The target is an XRE family transcriptional regulator from Enterobacterales.

Target sequence: MSISQGDKLALIRDSERLTKQQLVDLVGLNYTTYHGYERDKSRMTLDSAIKIFGHPRFHKYQDWFMYDRTDPSRGQIAPALAHNGPEKTQSDHSEKQTG

Starting nanobody, numbered sequentially along the chain: EVQLLESGGGEVQPGGSLRLSCAASGFTFSSYAMSWYRQAPGKQREWVSVIVVSGYTIYAESVKGRFTISRDNAKNTLYLQMSSLRAEDTAVYYCARGDGLLGPSGVDSWGQGTLVTVKP

A model of the two together, with the target as the first chain:
């Protein structure tokens, strides 16, 4: 399974909780150029990829973006698609209760 | 416990429309990405669409422009509006909790499925 370049960029940006404008300000891209990437209107240039994935905030997504791979031992991860919620293991009120 | 219950399947003619619903319970619905999958007879289950917590939506190429995923967090319900239906859309459709973009291993809960049949 593979998703588009634009969808991958949008997921990375969403995982970092950024607007498009905030992302382009961080990495030094033109807004209209970046918007075109997210909409799959144009293919990302090598220069743009270097600006995005060379930035410390986005470097960790490089392998996933380019290869659909992760490598946690090298700090390479996929963007988070869910927030941490209360669905973690709860300590039970085993027994008890109280009084 | 997590429960996902799909509804809205049925028979439809080519070019028709259906709206699927998935009632969710047992978890904080608004905190999770939710997906639709489908499984045609004799085929592997395949990803259809995901909606992430922020509301961003992504679609499999085969359904782009024809299907719309949405959610109503107040009703704990996930939807799939299907239009311009084709024979190849015939499948059991499954609601899923999790990040369907990384494949079925990223899903941690499945519904029971609802059958959609598009008559030839």
């Amino acid at each position: 399974m593979s998703i588009s370049q634009g969808d991958k960029l949008a997921l990375i940006r969403d995982s970092e909780r950024l607007t498009k404008q905030q992302l382009v300000d961080l990495v030094g891209l033109n807004y209209t150029t970046y918007h075109g990437y997210e909409r799959d209107k144009s293919r990302m240039t090598l220069d743009s990829a270097i600006k995005i994935f060379g930035h410390p905030r986005f470097h960790k997504y490089q392998d996933w973006f380019m290869y659909d791979r992760t490598d946690p031992s090298r700090g390479q991860i996929a963007p988070a698609l869910a927030h941490n919620g209360p669905e973690k293991t709860q300590s039970d009120h085993s027994e008890k209760q109280t009084g | 416990e997590v429960q996902l219950l799909e509804s809205g399947g049925g028979e439809v003619q080519p070019g028709g429309s259906l709206r699927l619903s998935c009632a969710a319970s047992g978890f904080t619905f608004s905190s999770y990405a939710m997906s639709w999958y489908r499984q045609a007879p004799g085929k592997q289950r395949e990803w259809v669409s995901v909606i992430v917590v922020s509301g961003y939506t992504i679609y499999a190429e085969s359904v782009k422009g024809r299907f719309t995923i949405s959610r109503d967090n107040a009703k704990n319900t996930l939807y799939l509006q299907m239009s311009s239906l084709r024979a190849e859309d015939t499948a059991v459709y499954y609601c899923a909790r999790g990040d369907g973009l990384l494949g079925p291993s990223g899903v941690d809960s499945w519904g029971q499925g609802t059958l959609v049949t598009v008559k030839p």

Every structure and every change in binding described here is computed rather than measured.

Trial 1 makes two replacements in the binder's CDR2, V52I and Y56K. V52 lightly brushes target L11, D14 and L81, while Y56 hydrogen-bonds to target D7 and rests against A10. The variant's predicted affinity for the target decreases. No reliable binding pose emerges. Lysine could in principle pair with D7, but it may be a poor substitute for the flat tyrosine ring, and the larger isoleucine may share the blame.

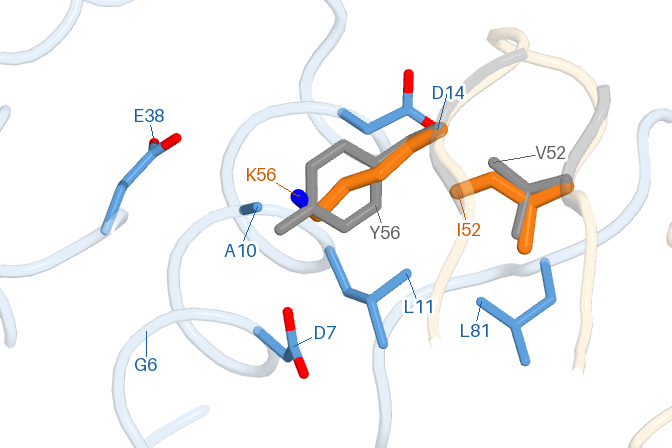
V52I and Y56K near target D7, A10, L11 and D14, with old side chains in gray, new ones in orange and target residues in blue. The close-ups each come from a single predicted structure, whose polar contacts are dashed; the description keeps to bonds found in a majority of the models.

Trial 2 returns to the starting design and makes Y56Q alone, removing the ring that meets target D7 and A10. Summary for Y56Q: a large predicted setback. The binder cannot be placed with confidence. Glutamine can still donate a hydrogen bond, so the ring's shape and reach probably matter as well as its hydroxyl.

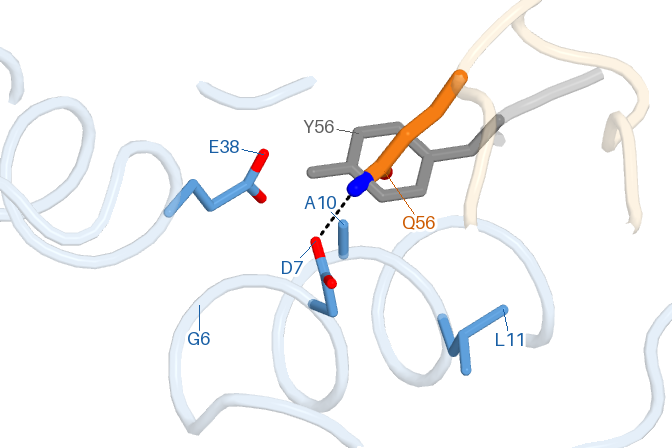
Y56Q beside target G6, D7, A10, L11 and E38.

Trial 3 combines A33I in CDR1 with G103Y in CDR3. A33 lies against target L81, and G103 grazes target M1. The pair is a predicted loss for binding. The new contacts are uncertain, but both replacements add bulk where there was little, so crowding at either site is plausible.

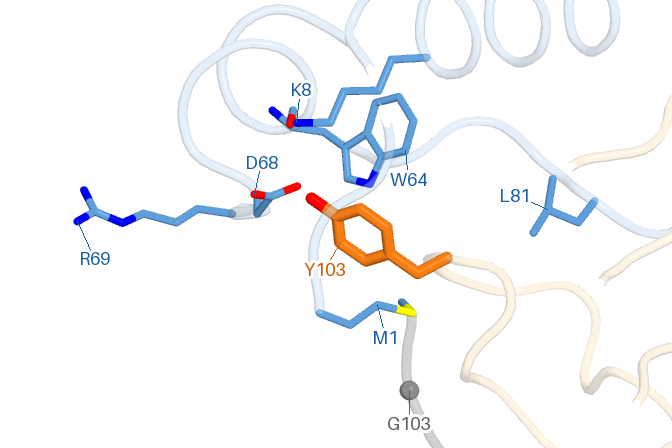
G103Y with target M1, K8, W64 and L81.

Trial 4 makes V52A and, in CDR3, L102F. V52 sits at the edge of target L11, D14 and L81, and L102 leans on target W64. The variant's computed affinity decreases sharply, and its pose is unresolved. Alanine may leave a gap under CDR2, or the rigid phenylalanine may fit less well than leucine.

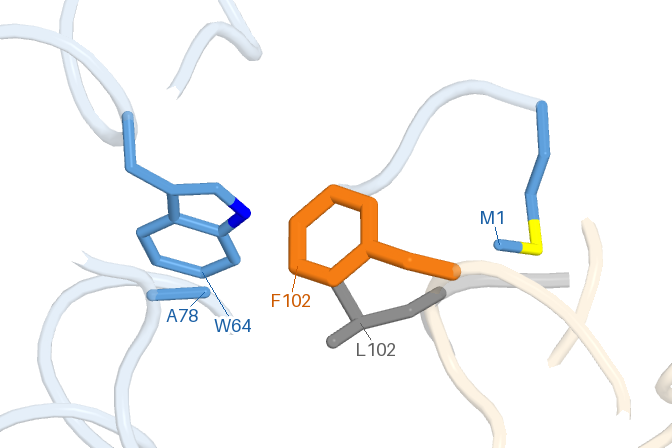
L102F with target M1, W64 and A78.

Trial 5 pairs Y32K in CDR1 with I58N in CDR2. Y32 only just reaches target A82, whereas I58 packs against D7 and L11 on a target helix. Summary for Y32K with I58N: a large computed setback. There is no dependable structure to inspect. A polar amide is a poor partner for a leucine, which makes I58N a reasonable suspect, although losing the Y32 ring could also be costly.

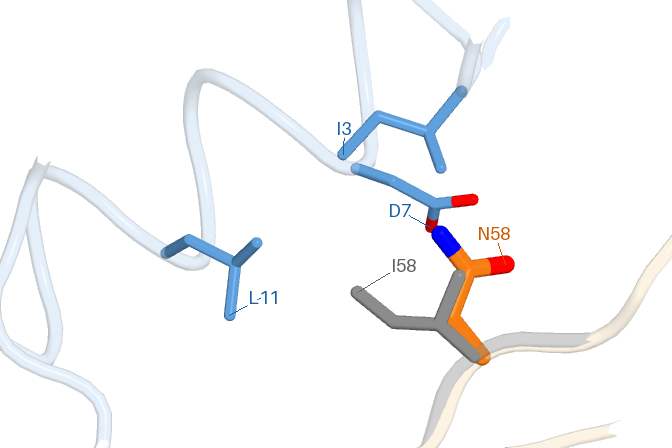
I58N beside target I3, D7 and L11.

Trial 6 makes two conservative replacements, I58L and D99E. I58 covers target D7 and L11, and D99 in CDR3 has only a glancing contact with target L81. The combination is a large loss for predicted binding, again with no clear pose. Leucine keeps the hydrophobic character but moves the branch point, so shape may matter at position 58. Alternatively, the longer glutamate may carry its charge into an unfavorable place.

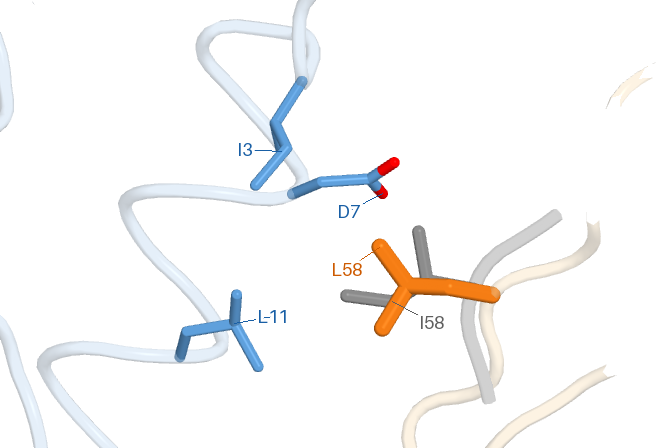
I58L beside target I3, D7 and L11.

Trial 7 makes G100L in CDR3, where the glycine has no lasting contact with the target. The G100L variant's predicted affinity increases, and it becomes the best design so far. The binder shifts, and L100 settles against target L81. Burying two leucine surfaces together is a likely source of the gain, and replacing glycine may also stiffen the loop.

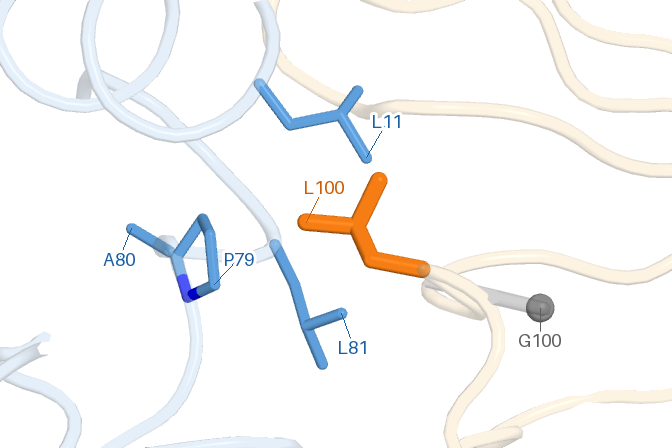
G100L with target L11, P79, A80 and L81.

Trial 8 adds V53I to the G100L design, lengthening a CDR2 side chain that rests on target H83. Summary for V53I: a predicted setback. I53 lies against target L81 and A82 instead, and the pose moves. Binder V52 loses its packing against target D14, S54 its backbone hydrogen bond to D14, and Y56 its packing against target D7. One extra carbon seems enough to draw CDR2 away from the helix.

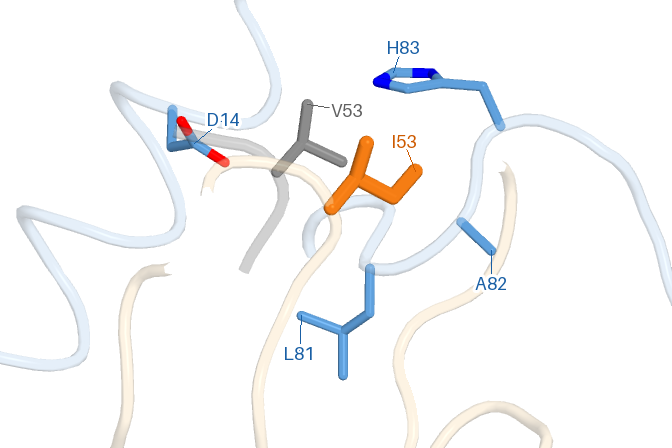
V53I among target D14, L81, A82 and H83.

Trial 9 makes Y56R and L102F. In the best design so far, Y56 hydrogen-bonds to target D7 and packs against D7 and A10, while L102 has no consistent partner. The pair is a loss for modelled binding. In a shifted pose, F102 reaches target I3, and R56 keeps A10 but gives up D7 and comes close to the positive charge of target R13. The backbone hydrogen bonds from binder S31 and A33 to target H83 and L81 disappear, as does the contact of V52 with target D14. Charge repulsion may contribute, though the two replacements are not separated here.

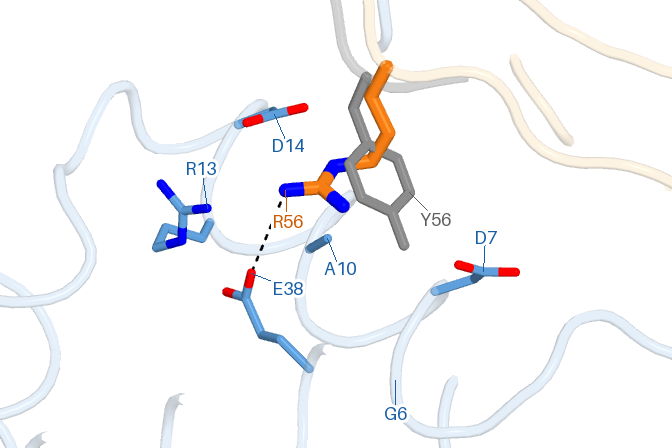
Y56R with target D7, A10, R13 and D14.

Trial 10 combines Y32L and V52N. Y32 now lies against target A82, and V52 against target D14. The variant's expected affinity decreases steeply, and no convincing pose is found. Asparagine is close to valine in size but polar, and leucine lacks the broad face of tyrosine, so either could undermine the packing.

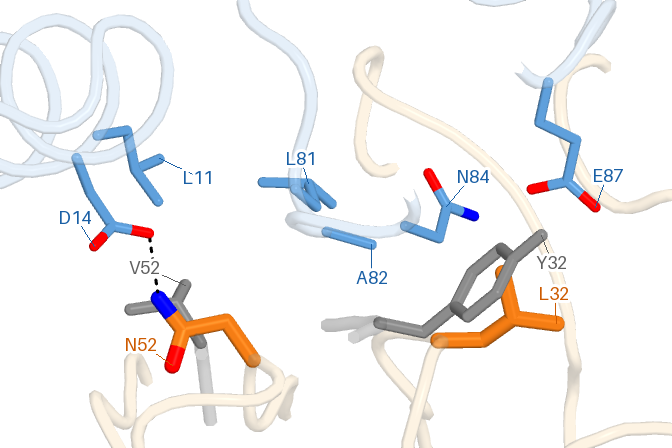
Y32L and V52N with target L11, D14, L81, A82 and N84.

Trial 11 makes S54R in CDR2. The serine hydrogen-bonds to target D14 through both its backbone and its side chain. Summary for S54R: a computed setback. R54 packs against D14 and forms a salt bridge with it, but the pose shifts and binder V52 loses its contact with D14. A salt bridge from a long, flexible side chain apparently does not repay the loss of the serine's close hydrogen bonds.

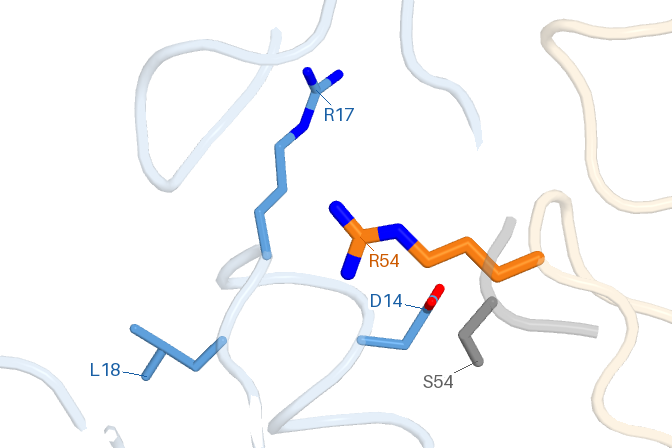
S54R near target D14, R17 and L18.

Trial 12 makes V52Y and I58N. V52 touches target D14, and I58 spans target I3, D7 and L11. Together they are a large predicted loss for binding, and the pose is left undefined. Tyrosine may be too large for the space that valine fills, while asparagine removes a hydrophobic cover from I3 and L11.

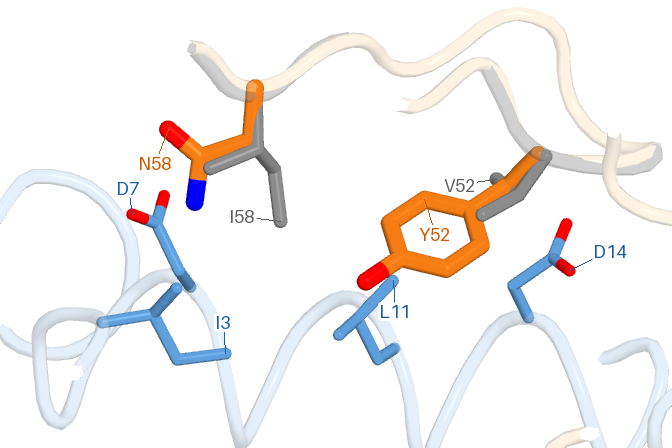
V52Y and I58N with target I3, D7, L11 and D14.

Trial 13 pairs I58P with S105G in CDR3. I58 packs against target I3, D7 and L11, whereas S105 has no stable contact. The variant's predicted affinity decreases greatly, with no trustworthy pose. Proline is the likelier cause, since it shortens a contacting side chain and can distort the backbone, but a looser CDR3 cannot be excluded.

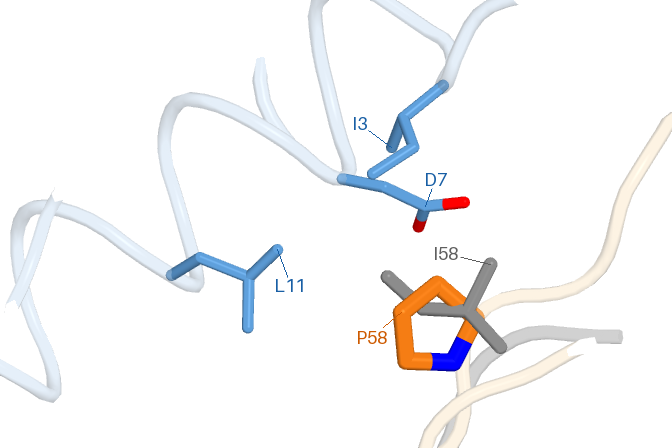
I58P beside target I3, D7 and L11.

Trial 14 makes A33I alone. In the best design so far, the backbone of A33 hydrogen-bonds to the backbone of target L81. Summary for A33I: a predicted setback. The new geometry is uncertain, but backbone pairing requires a close approach, which a bulky, branched side chain may prevent. The same effect could account for trial 3.

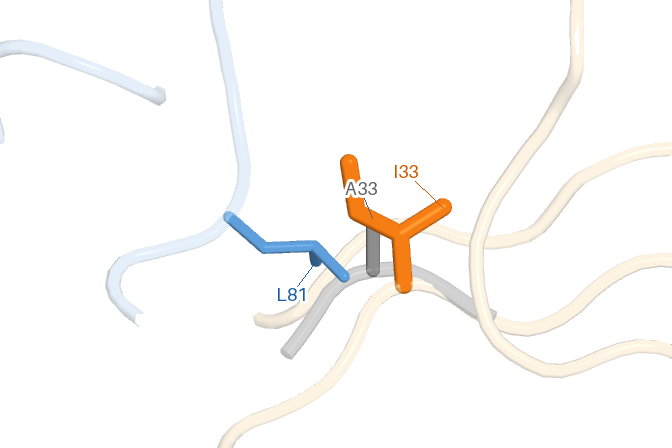
A33I next to target L81.

Trial 15 makes S31T in CDR1 and D99T in CDR3. S31 shares a backbone hydrogen bond with target H83, and D99 skims target L81. The pair is a large gain for predicted binding and joins G100L in the best design so far. T31 keeps the backbone bond, and T99 still only skims L81. The pose shifts, so that binder L102 packs against target P79 and L81 while L100 leaves L81. The threonines' own contacts do not explain the gain. Removing a charge near a hydrophobic residue may help, but neither replacement can be credited alone.

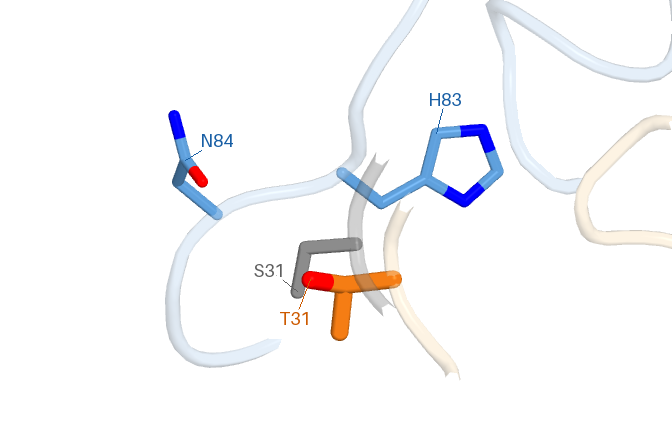
S31T beside target H83 and N84.

Trial 16 adds G98Q to this design, at a CDR3 glycine that hardly reaches target L81. The G98Q variant's computed affinity is roughly maintained, and the best design so far is unchanged. Q98 packs against L81, binder T99 gains a backbone hydrogen bond with L81 and a contact with target A82, and binder L101 meets target W64. In exchange, L101 leaves target I3, and binder L102 leaves target W64 and P79. The gains and losses appear to cancel.

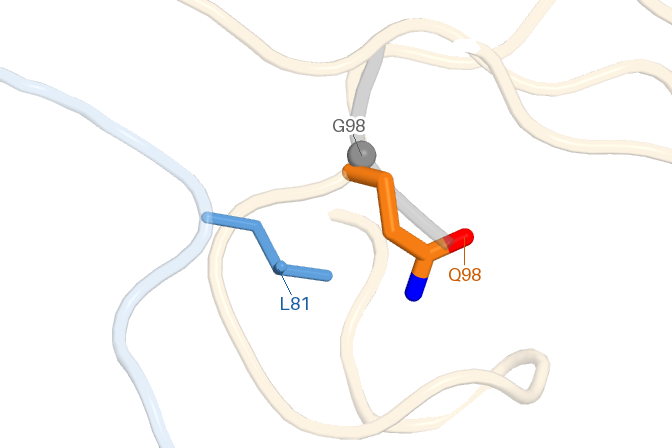
G98Q next to target L81.

Trial 17 makes G98Q together with L100G, which restores the original glycine. G98 is in marginal contact with target L81, and L100 no longer has a steady partner. Summary for G98Q with L100G: a predicted improvement, and both are kept. Q98 and G100 each only brush L81. Elsewhere, binder T99 gains the backbone hydrogen bond with L81, T31 packs against target H83, and I58 against target I3. Binder L101 loses I3, and L102 loses target W64 and P79. Since G98Q alone is neutral, L100G makes the difference, at least when Q98 is present, perhaps by letting the loop settle more freely. A residue that helps at one stage, as L100 does in trial 7, can become a burden once its neighbors change.

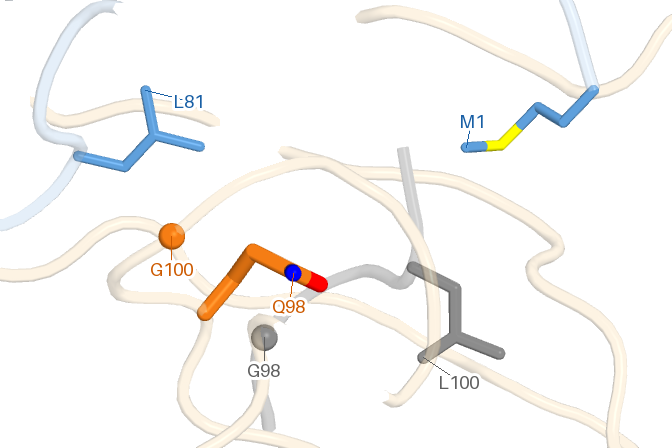
G98Q and L100G with target M1 and L81.

The best design overall comes from trial 17. It differs from the start by S31T, G98Q and D99T, and is predicted to bind far better.

Final sequence: EVQLLESGGGEVQPGGSLRLSCAASGFTFSTYAMSWYRQAPGKQREWVSVIVVSGYTIYAESVKGRFTISRDNAKNTLYLQMSSLRAEDTAVYYCARQTGLLGPSGVDSWGQGTLVTVKP

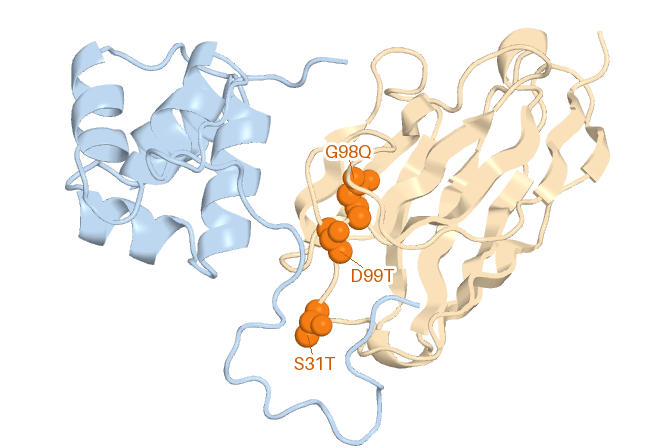
The whole final complex, with the target in pale blue, the binder in pale orange and the side chains of T31, Q98 and T99 as orange spheres.

The predictions favor a binder that holds two parts of this target at once. Along the target loop from L81 to N84, binder T31, A33 and T99 make backbone hydrogen bonds, Y32 contacts A82 and N84, and V53 rests on H83. Compact side chains suit this close approach: alanine at 33, valine at 53, and threonines at 31 and 99, which are tested only together. On the target helix, the favored residues are tyrosine at binder position 56 for D7 and A10, and serine at 54 for D14. Valine at 52 against D14 and isoleucine at 58 over target I3, D7 and L11 also appear important, although that evidence comes entirely from paired replacements. In CDR3, glycine at 100 is preferred alongside Q98, while L101 and L102 supply hydrophobic surface for target W64, A78, M1 and I3.

The predictions argue against added bulk at binder positions 33 and 53, against losing the ring at 56, and against long, positively charged side chains at 54 or 56, even though acidic target residues lie next to both.